# Improving a nanobody against a DNA topoisomerase domain, one mutant at a time

The target is a domain of DNA topoisomerase (ATP-hydrolyzing) from Bilateria, and the binder is a nanobody. Residues are numbered sequentially along each chain.

Target sequence: MDEQRFACSGEIAILSDDTVEITELPIRVWTQNYKESVVEAMLEGSEKQKYTIQDYKEYHTDATVRFVIKMTKEKLREAEMEGLHKVFKLQTAINTTSMVLFDAAGCLRK

Starting nanobody: EVQLVESGGGVVQPGGSLRLSCVASRISISDHWMAWYRQTPGNQRDWLATIKDEDSPSYADSVKGRFTVSRDNAKNTVYLQMNSLRPEDTALYYCRDLEIPYWGQGTLVTVSS

Predicted starting complex, target first:
Amino acid sequence: MDEQRFACSGEIAILSDDTVEITELPIRVWTQNYKESVVEAMLEGSEKQKYTIQDYKEYHTDATVRFVIKMTKEKLREAEMEGLHKVFKLQTAINTTSMVLFDAAGCLRK
Amino acid sequence: EVQLVESGGGVVQPGGSLRLSCVASRISISDHWMAWYRQTPGNQRDWLATIKDEDSPSYADSVKGRFTVSRDNAKNTVYLQMNSLRPEDTALYYCRDLEIPYWGQGTLVTVSS
């Protein structure tokens, strides 16, 4: 079955060789949940995280999101090679396929 | 309202050089990190270089050794010296103050014979 995939993604940009910023979260991702489950989980001191960050700062407003994240040059380069949106969990894939099954008699439905 | 105005773009031959300027108004850039980006149609903006206050600048691997970022705080201006230009450097170039989410209009650089 052919399908068209829509990526609902946030926005992330490199600010220097050791700093990134996140300025948009994916649809249905709430700022406080993202902070606790993604950003704080990546802080150094977690021996089970492949990608760690050294520190972060928040610059949110009522209408906008902004995290500024520091990481080592090595970790940032590796994260960029794998994909920043993937590493920082800024993608939600939405499949548009929804199938209406035809019954066994072969009659078309809807 | 903050303005960053990029200029200095133009048409150059491969191997040529250009110096871009970014003049800021209604903010002082003296203590701010400033950066350059470029964008081709249909693509995201690519980071090129960042200049911090007194630290050494940092560069993307694709431009390291060819581009140099500098600043003149008395003129509230950031520069991007681009040498050994290649056709793949053709893009719209943007300057950004990294403490604010502002994008200017950009300045177009075209590298072709």

Every structure and every change in binding described here was computed by a model; none was measured.

Mutant 1: R96Y/L98I/E99S. All three substitutions fall in CDR3. R96 formed a salt bridge with the target's E21, though near the like-charged R66. L98 packed against L15, while its backbone hydrogen-bonded to R66. E99 only grazed R66. I'd call R96Y/L98I/E99S a clear loser for binding the target, going by the prediction. The model found no placement it trusted. Tyrosine has no positive charge to offer E21, which may be part of the reason.

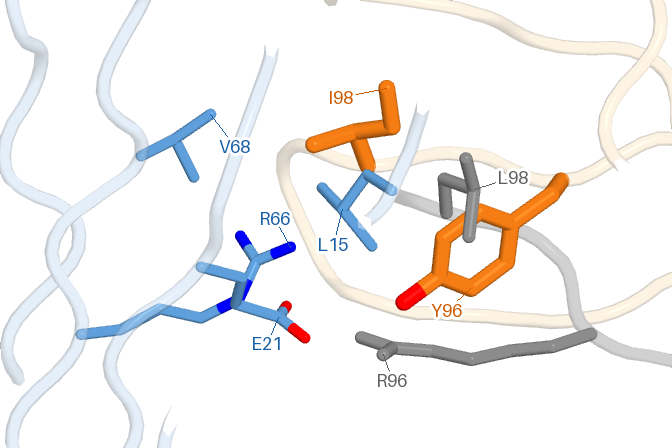
Close-up of L98I and R96Y with target residues L15, E21, R66 and V68; old side chains are gray, new ones orange and the target blue. Only one of the repeated predictions is pictured each time, with dashes for its possible hydrogen bonds; a bond that most other predictions lack is treated as absent in the text.

Mutant 2: W33F/L98F. W33, in CDR1, lightly touched the target's S16 and T19, and L98 again covered L15. In the W33F/L98F variant, recognition of the target is predicted to be much poorer than in the best design so far, still the starting one. No reliable pose emerged. Phenylalanine is bulkier than leucine and may not fit against L15, but the pair was not separated.

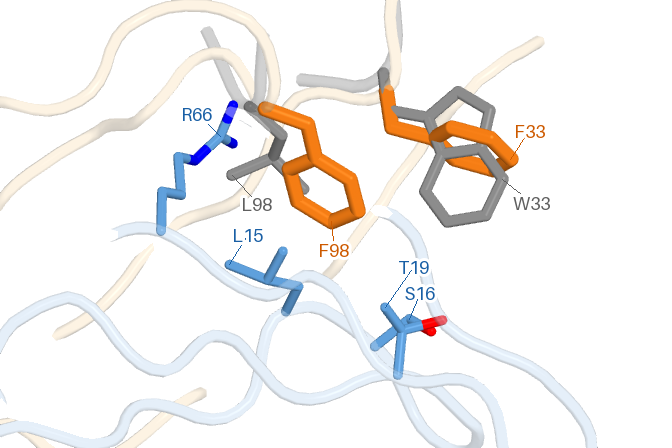
Close-up of L98F and W33F with target residues L15, S16, T19 and R66.

Mutant 3: T50S/E99K. T50, in CDR2, used its side chain to hydrogen-bond to the backbone of the target's L15, and packed on L15 and S16. E99 sat at the edge of R66. If T50S/E99K is tested, it should come out far behind the best design so far. The modelled complex lost its definition. Serine keeps a hydroxyl, so the likelier problem is lysine's positive charge near R66.

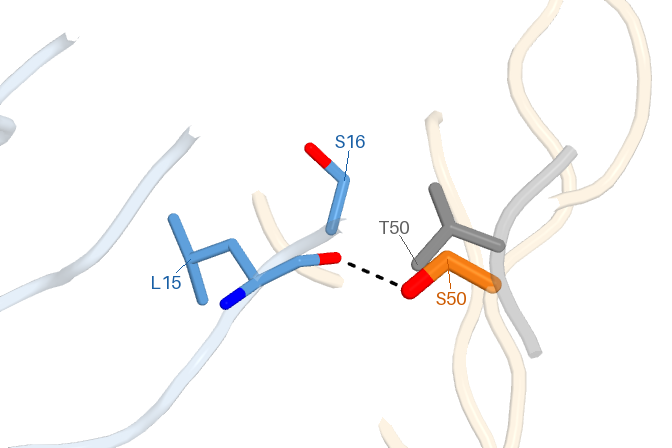
Close-up of T50S with target residues L15 and S16.

Mutant 4: S58K/E99Y. S58, in CDR2, packed on the target's D17, and E99 lightly touched R66. S58K/E99Y is worth a look, because it is predicted to impair binding to the target severely. Again there was no dependable pose. Lysine could in principle attract D17, but it is far larger than serine, and the space there may be too small.

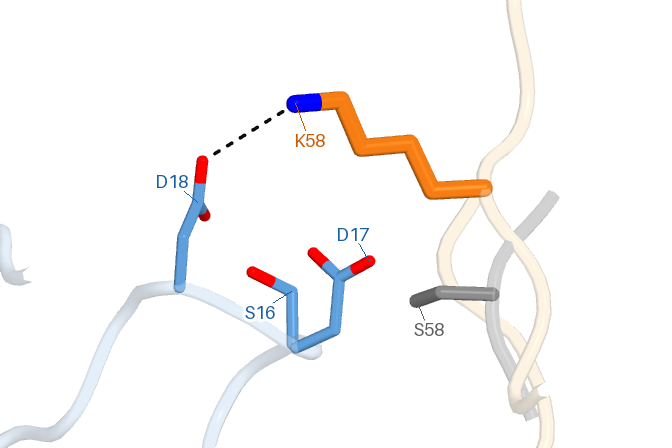
Close-up of S58K with target residues S16, D17 and D18.

Mutant 5: D31N/D53T. These acidic residues, in CDR1 and CDR2, had no steady contact with the target. I'd call D31N/D53T a winner for binding the target, by the model's estimate, and it became the best design so far. Neither new residue gained a steady contact, and K52 even lost its salt bridge with the target's D18. The contacts therefore don't explain the gain.

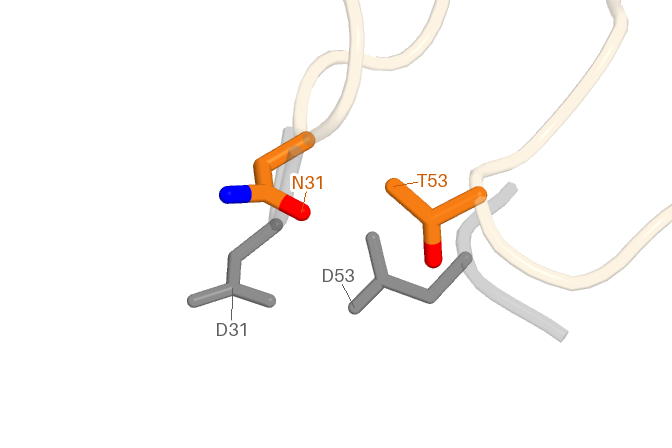
Close-up of D31N and D53T; no target residue is near enough to be drawn.

Mutant 6: W33M/T50K/R96K. Here W33 brushed S16, T50 held the backbone of L15 and packed on S16, and R96 paired with E21. In the W33M/T50K/R96K variant, recognition of the target is predicted to be far poorer than in the best design so far. No pose could be trusted. K96 keeps the positive charge, so a more plausible culprit is the long, charged lysine replacing compact T50.

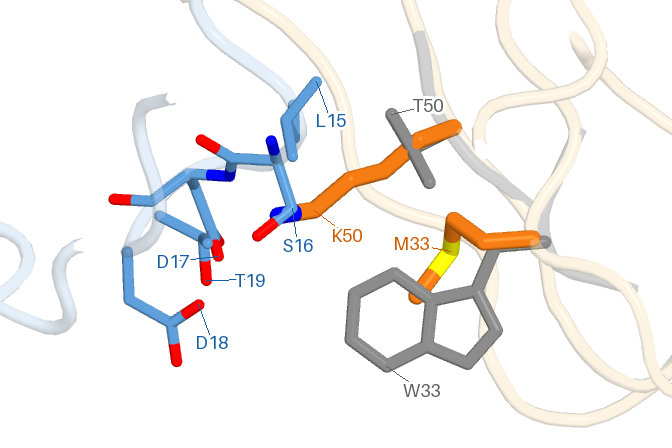
Close-up of T50K and W33M, laid onto the earlier design's pose, with target residues L15, S16, D17, D18 and T19.

Mutant 7: W33S/T50L. The same light W33 contact with S16 and the same T50 hydrogen bond to L15's backbone were at stake. If W33S/T50L is tested, it should come out well behind the best design so far, the model predicts. It gave no firm placement. Leucine has no hydroxyl, so it cannot replace threonine's side-chain hydrogen bond, a probable cost.

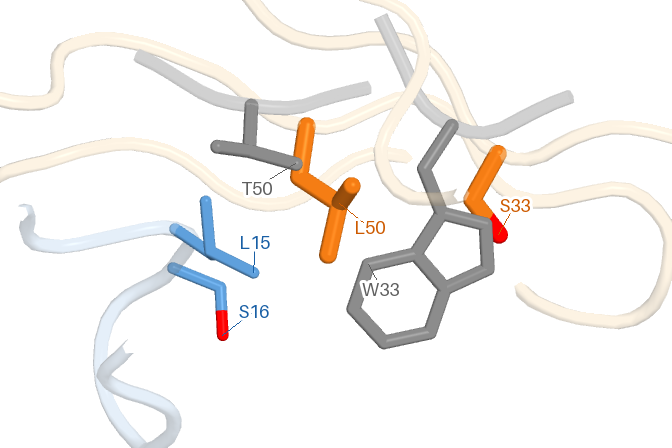
Close-up of T50L and W33S with target residues L15 and S16.

Mutant 8: T50N/S58K/R96H. This mutant altered the T50 contact with L15 and S16, the S58 packing on D17, and the R96 salt bridge with E21. T50N/S58K/R96H is worth a look, because the model expects it to impair binding to the target heavily. The pose was left unresolved. Histidine is mostly uncharged at neutral pH, so it would probably pair less well with E21, though three changes came together.

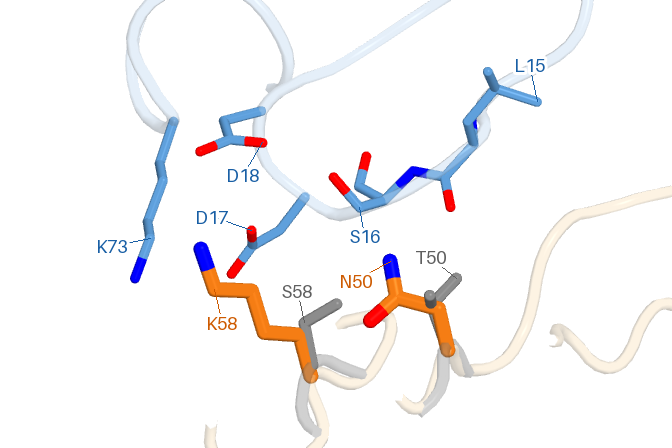
Close-up of S58K and T50N, laid onto the earlier design's pose, with target residues L15, S16, D17, D18 and K73.

Mutant 9: W33Q/R96S/L98D. W33 touched S16 lightly, R96 bridged to E21, and L98 packed on L15 with its backbone bonded to R66. I'd call W33Q/R96S/L98D a decided loser for binding the target, as predicted. The model could not place it with confidence. Aspartate puts a charge where a greasy side chain had met L15, which probably hurts.

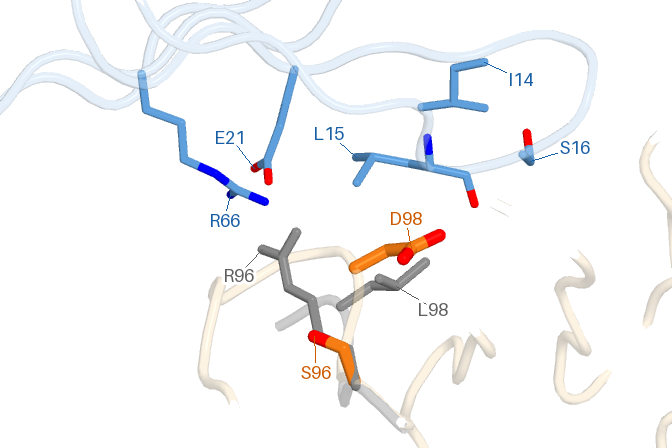
Close-up of R96S and L98D, laid onto the earlier design's pose, with target residues I14, L15, S16, E21 and R66.

Mutant 10: K52R/S58I/R96K. K52, in CDR2, now made only slight contact with S16; S58 packed on D17, and R96 paired with E21. In the K52R/S58I/R96K variant, recognition of the target is predicted to be much poorer than in the best design so far. No credible pose resulted. Two of the swaps preserve positive charge, which shifts suspicion to isoleucine, larger than serine and unable to hydrogen-bond through its side chain.

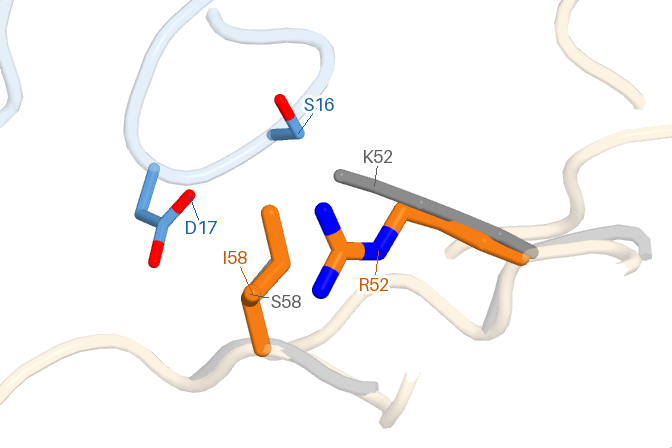
Close-up of S58I and K52R, laid onto the earlier design's pose, with target residues S16 and D17.

Mutant 11: T50V/R96Y/L98I. T50's hydrogen bond to L15's backbone, R96's salt bridge with E21 and L98's packing on L15 were all exposed to change. If T50V/R96Y/L98I is tested, it should come out far behind the best design so far, by prediction. The pose was uncertain throughout. Valine resembles threonine in shape but lacks the hydroxyl, so losing that hydrogen bond may contribute.

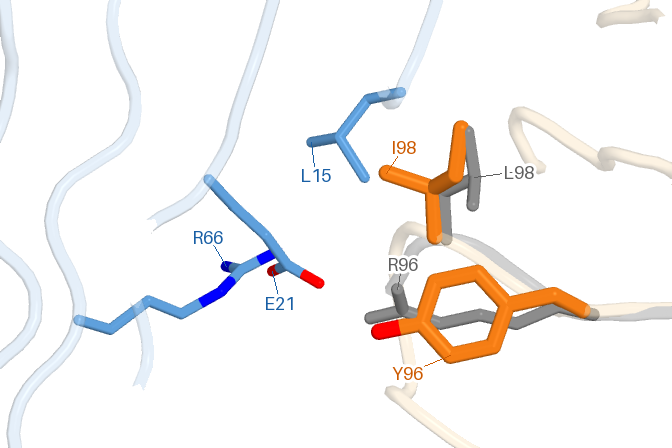
Close-up of L98I and R96Y, laid onto the earlier design's pose, with target residues L15, E21 and R66.

Mutant 12: W33G/S56D/E99D. W33 brushed S16, while S56, in CDR2, and E99 had no steady contact. W33G/S56D/E99D is worth a look, because it is predicted to improve binding to the target, and it became the best design so far. G33 touched nothing, D99 reached the edge of R66, and K52 regained its salt bridge with D18. That recovered charge pair may help, but no single substitution can take the credit.

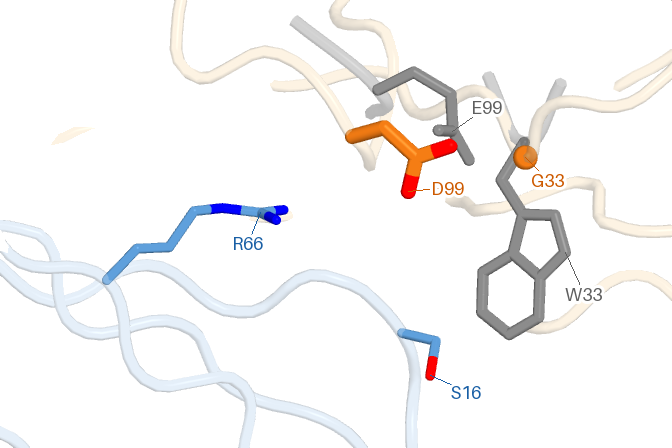
Close-up of W33G and E99D with target residues S16 and R66.

Mutant 13: I29V/P57L/I100D. I29, in CDR1, and P57, in CDR2, had no steady contact; I100, in CDR3, only skimmed R66. I'd call I29V/P57L/I100D a winner for binding the target, on the computed evidence, and it became the best design so far. D100 still only skimmed R66. K52 gained a hydrogen bond to S16, and S58's side chain gained one to the backbone of D17, although K64 came near like-charged R77. The new polar contacts offer a possible reason.

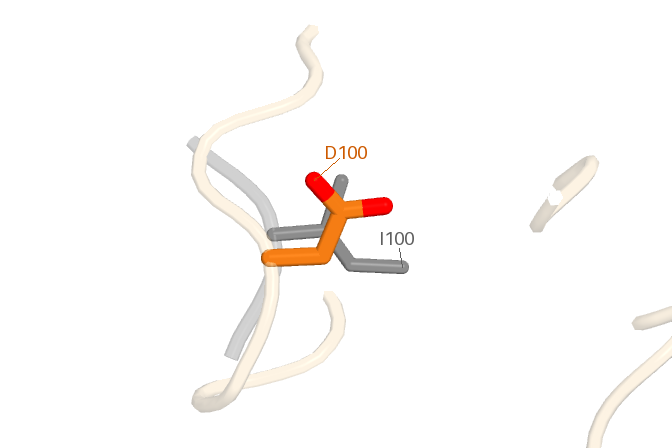
Close-up of I100D; no target residue is near enough to be drawn.

Mutant 14: S58N/L98G. S58 now both hydrogen-bonded to D17's backbone and packed on D17; L98 covered L15. In the S58N/L98G variant, recognition of the target is predicted to be far poorer than in the best design so far. The model offered no solid pose. Glycine has no side chain to pack on L15, a likely loss.

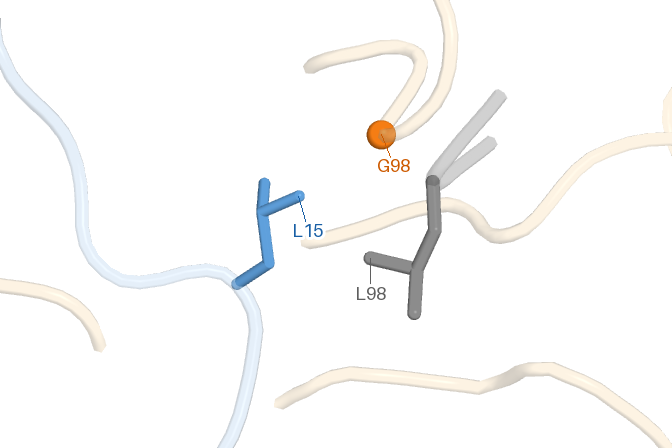
Close-up of L98G with target residue L15.

Mutant 15: S58D/L98K. The same two contacts, with D17 and L15, were altered. If S58D/L98K is tested, it should come out far behind the best design so far, according to the model. Its placement was not reliable. Both newcomers probably face like charge: aspartate beside D17, and lysine near R66.

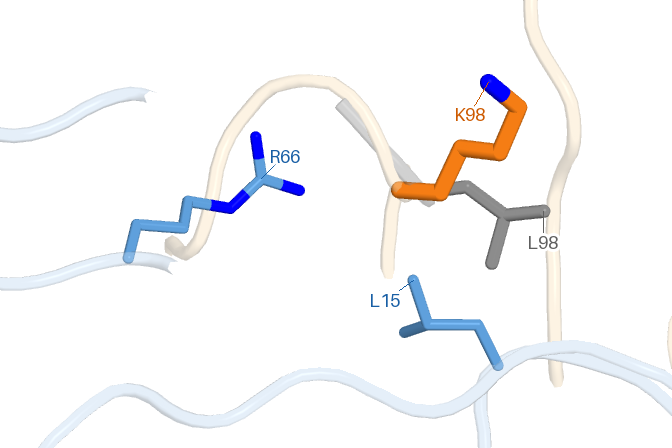
Close-up of L98K, laid onto the earlier design's pose, with target residues L15 and R66.

Mutant 16: A35M/T50S/P101Q. A35, in CDR1, just reached L15; T50 bonded to L15's backbone and packed on S16; P101, in CDR3, packed on T23 and R66. A35M/T50S/P101Q is worth a look, because it is predicted to impair binding to the target, though less drastically than many earlier mutants. This time the pose held. M35 packed on L15 and S50 kept both of T50's contacts, but Q101 lost R66. That loss may matter.

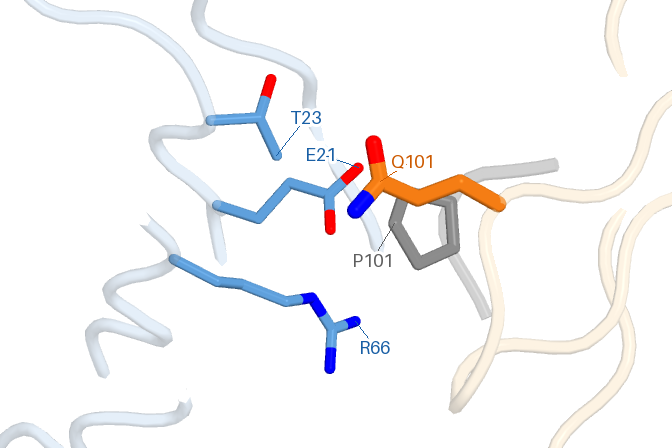
Close-up of P101Q with target residues E21, T23 and R66.

Mutant 17: K52Q/R96N/L98I. K52 hydrogen-bonded to S16 and bridged to D18, despite nearby K70; R96 bridged to E21, and L98 packed on L15. I'd call K52Q/R96N/L98I a heavy loser for binding the target, as modelled. No pose stood out. Two positive charges facing acidic target residues were removed, a plausible reason.

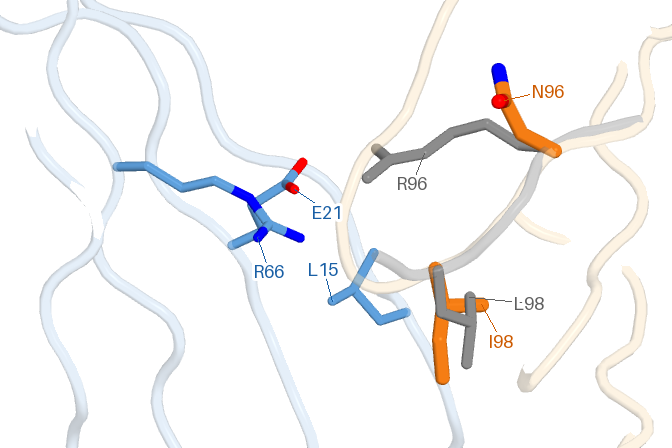
Close-up of L98I and R96N, laid onto the earlier design's pose, with target residues L15, E21 and R66.

Mutant 18: R96G/L98I/P101A. These CDR3 residues met E21, L15, and the T23 and R66 pair respectively. In the R96G/L98I/P101A variant, recognition of the target is predicted to be far poorer than in the best design so far. The pose could not be pinned down. Glycine cannot form the salt bridge with E21, which probably contributes.

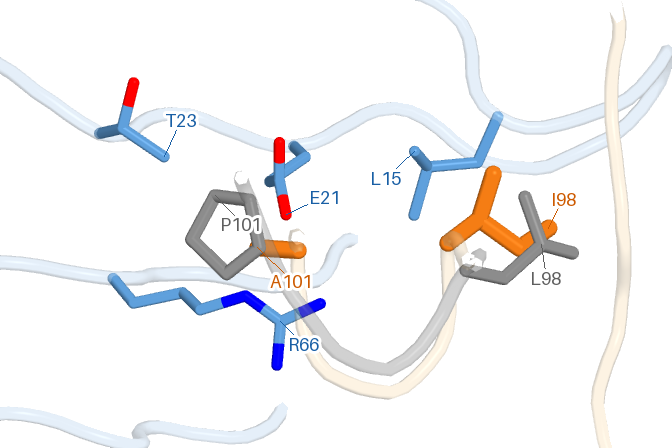
Close-up of L98I and P101A, laid onto the earlier design's pose, with target residues L15, E21, T23 and R66.

Mutant 19: S58R/R96S. S58 held D17, and R96 held E21. If S58R/R96S is tested, it should come out far behind the best design so far, the model suggests. Once more no pose was convincing. Arginine may be too large for serine's place, and serine cannot supply the charge that E21 had met.

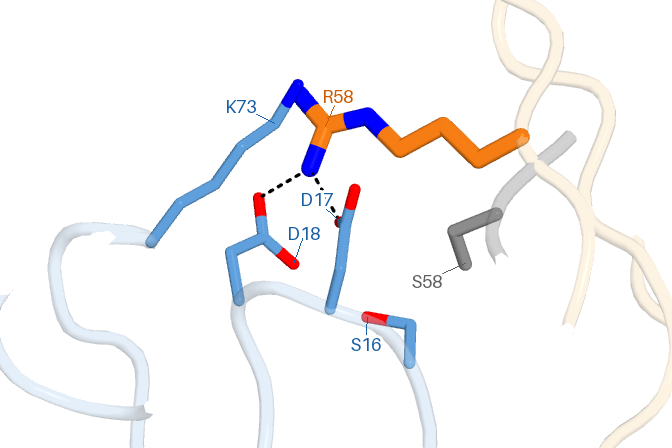
Close-up of S58R with target residues S16, D17, D18 and K73.

The overall best is mutant 13, which also carries the substitutions of mutants 5 and 12. It is predicted to bind far better than the starting nanobody, in a pose modelled with moderate confidence.

Final nanobody: EVQLVESGGGVVQPGGSLRLSCVASRISVSNHGMAWYRQTPGNQRDWLATIKTEDDLSYADSVKGRFTVSRDNAKNTVYLQMNSLRPEDTALYYCRDLDDPYWGQGTLVTVSS

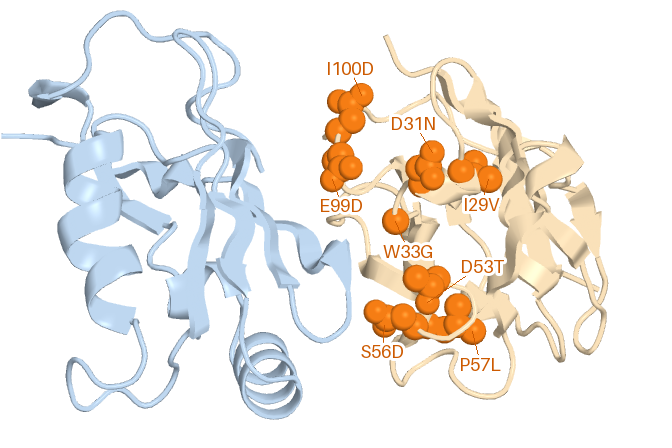
The whole final complex, target pale blue and binder pale orange, with side chains that differ from the start shown as orange spheres.

What does this target want from a binder? The predictions favor a positive side chain at 96 to meet the target's E21, and arginine is the safest choice: every replacement failed, even lysine, though always alongside other changes. They favor leucine at 98 against L15; isoleucine, phenylalanine, glycine and charged residues all failed in combinations. At 58 they favor a small, polar serine beside D17, since every larger replacement failed, whatever its charge. At 50 a compact side chain with a hydroxyl suits L15's backbone; serine kept the contacts, but never in a mutant that improved. Lysine at 52 can serve both S16 and D18, and proline at 101 packs on T23 and R66.

Y37 and W47, which support the interface from the framework, were never varied, so keeping them is simply prudent. The improvements came where direct contact was slight or absent: 29, 31, 33, 53, 56, 57, 99 and 100. Tryptophan at 33 appears dispensable, and acidic residues at 99 and 100 are tolerated near R66. The predictions advise against bulk at 58, a lost hydroxyl at 50, and added positive charge near R66. Because substitutions were always made together, each of these lessons remains provisional.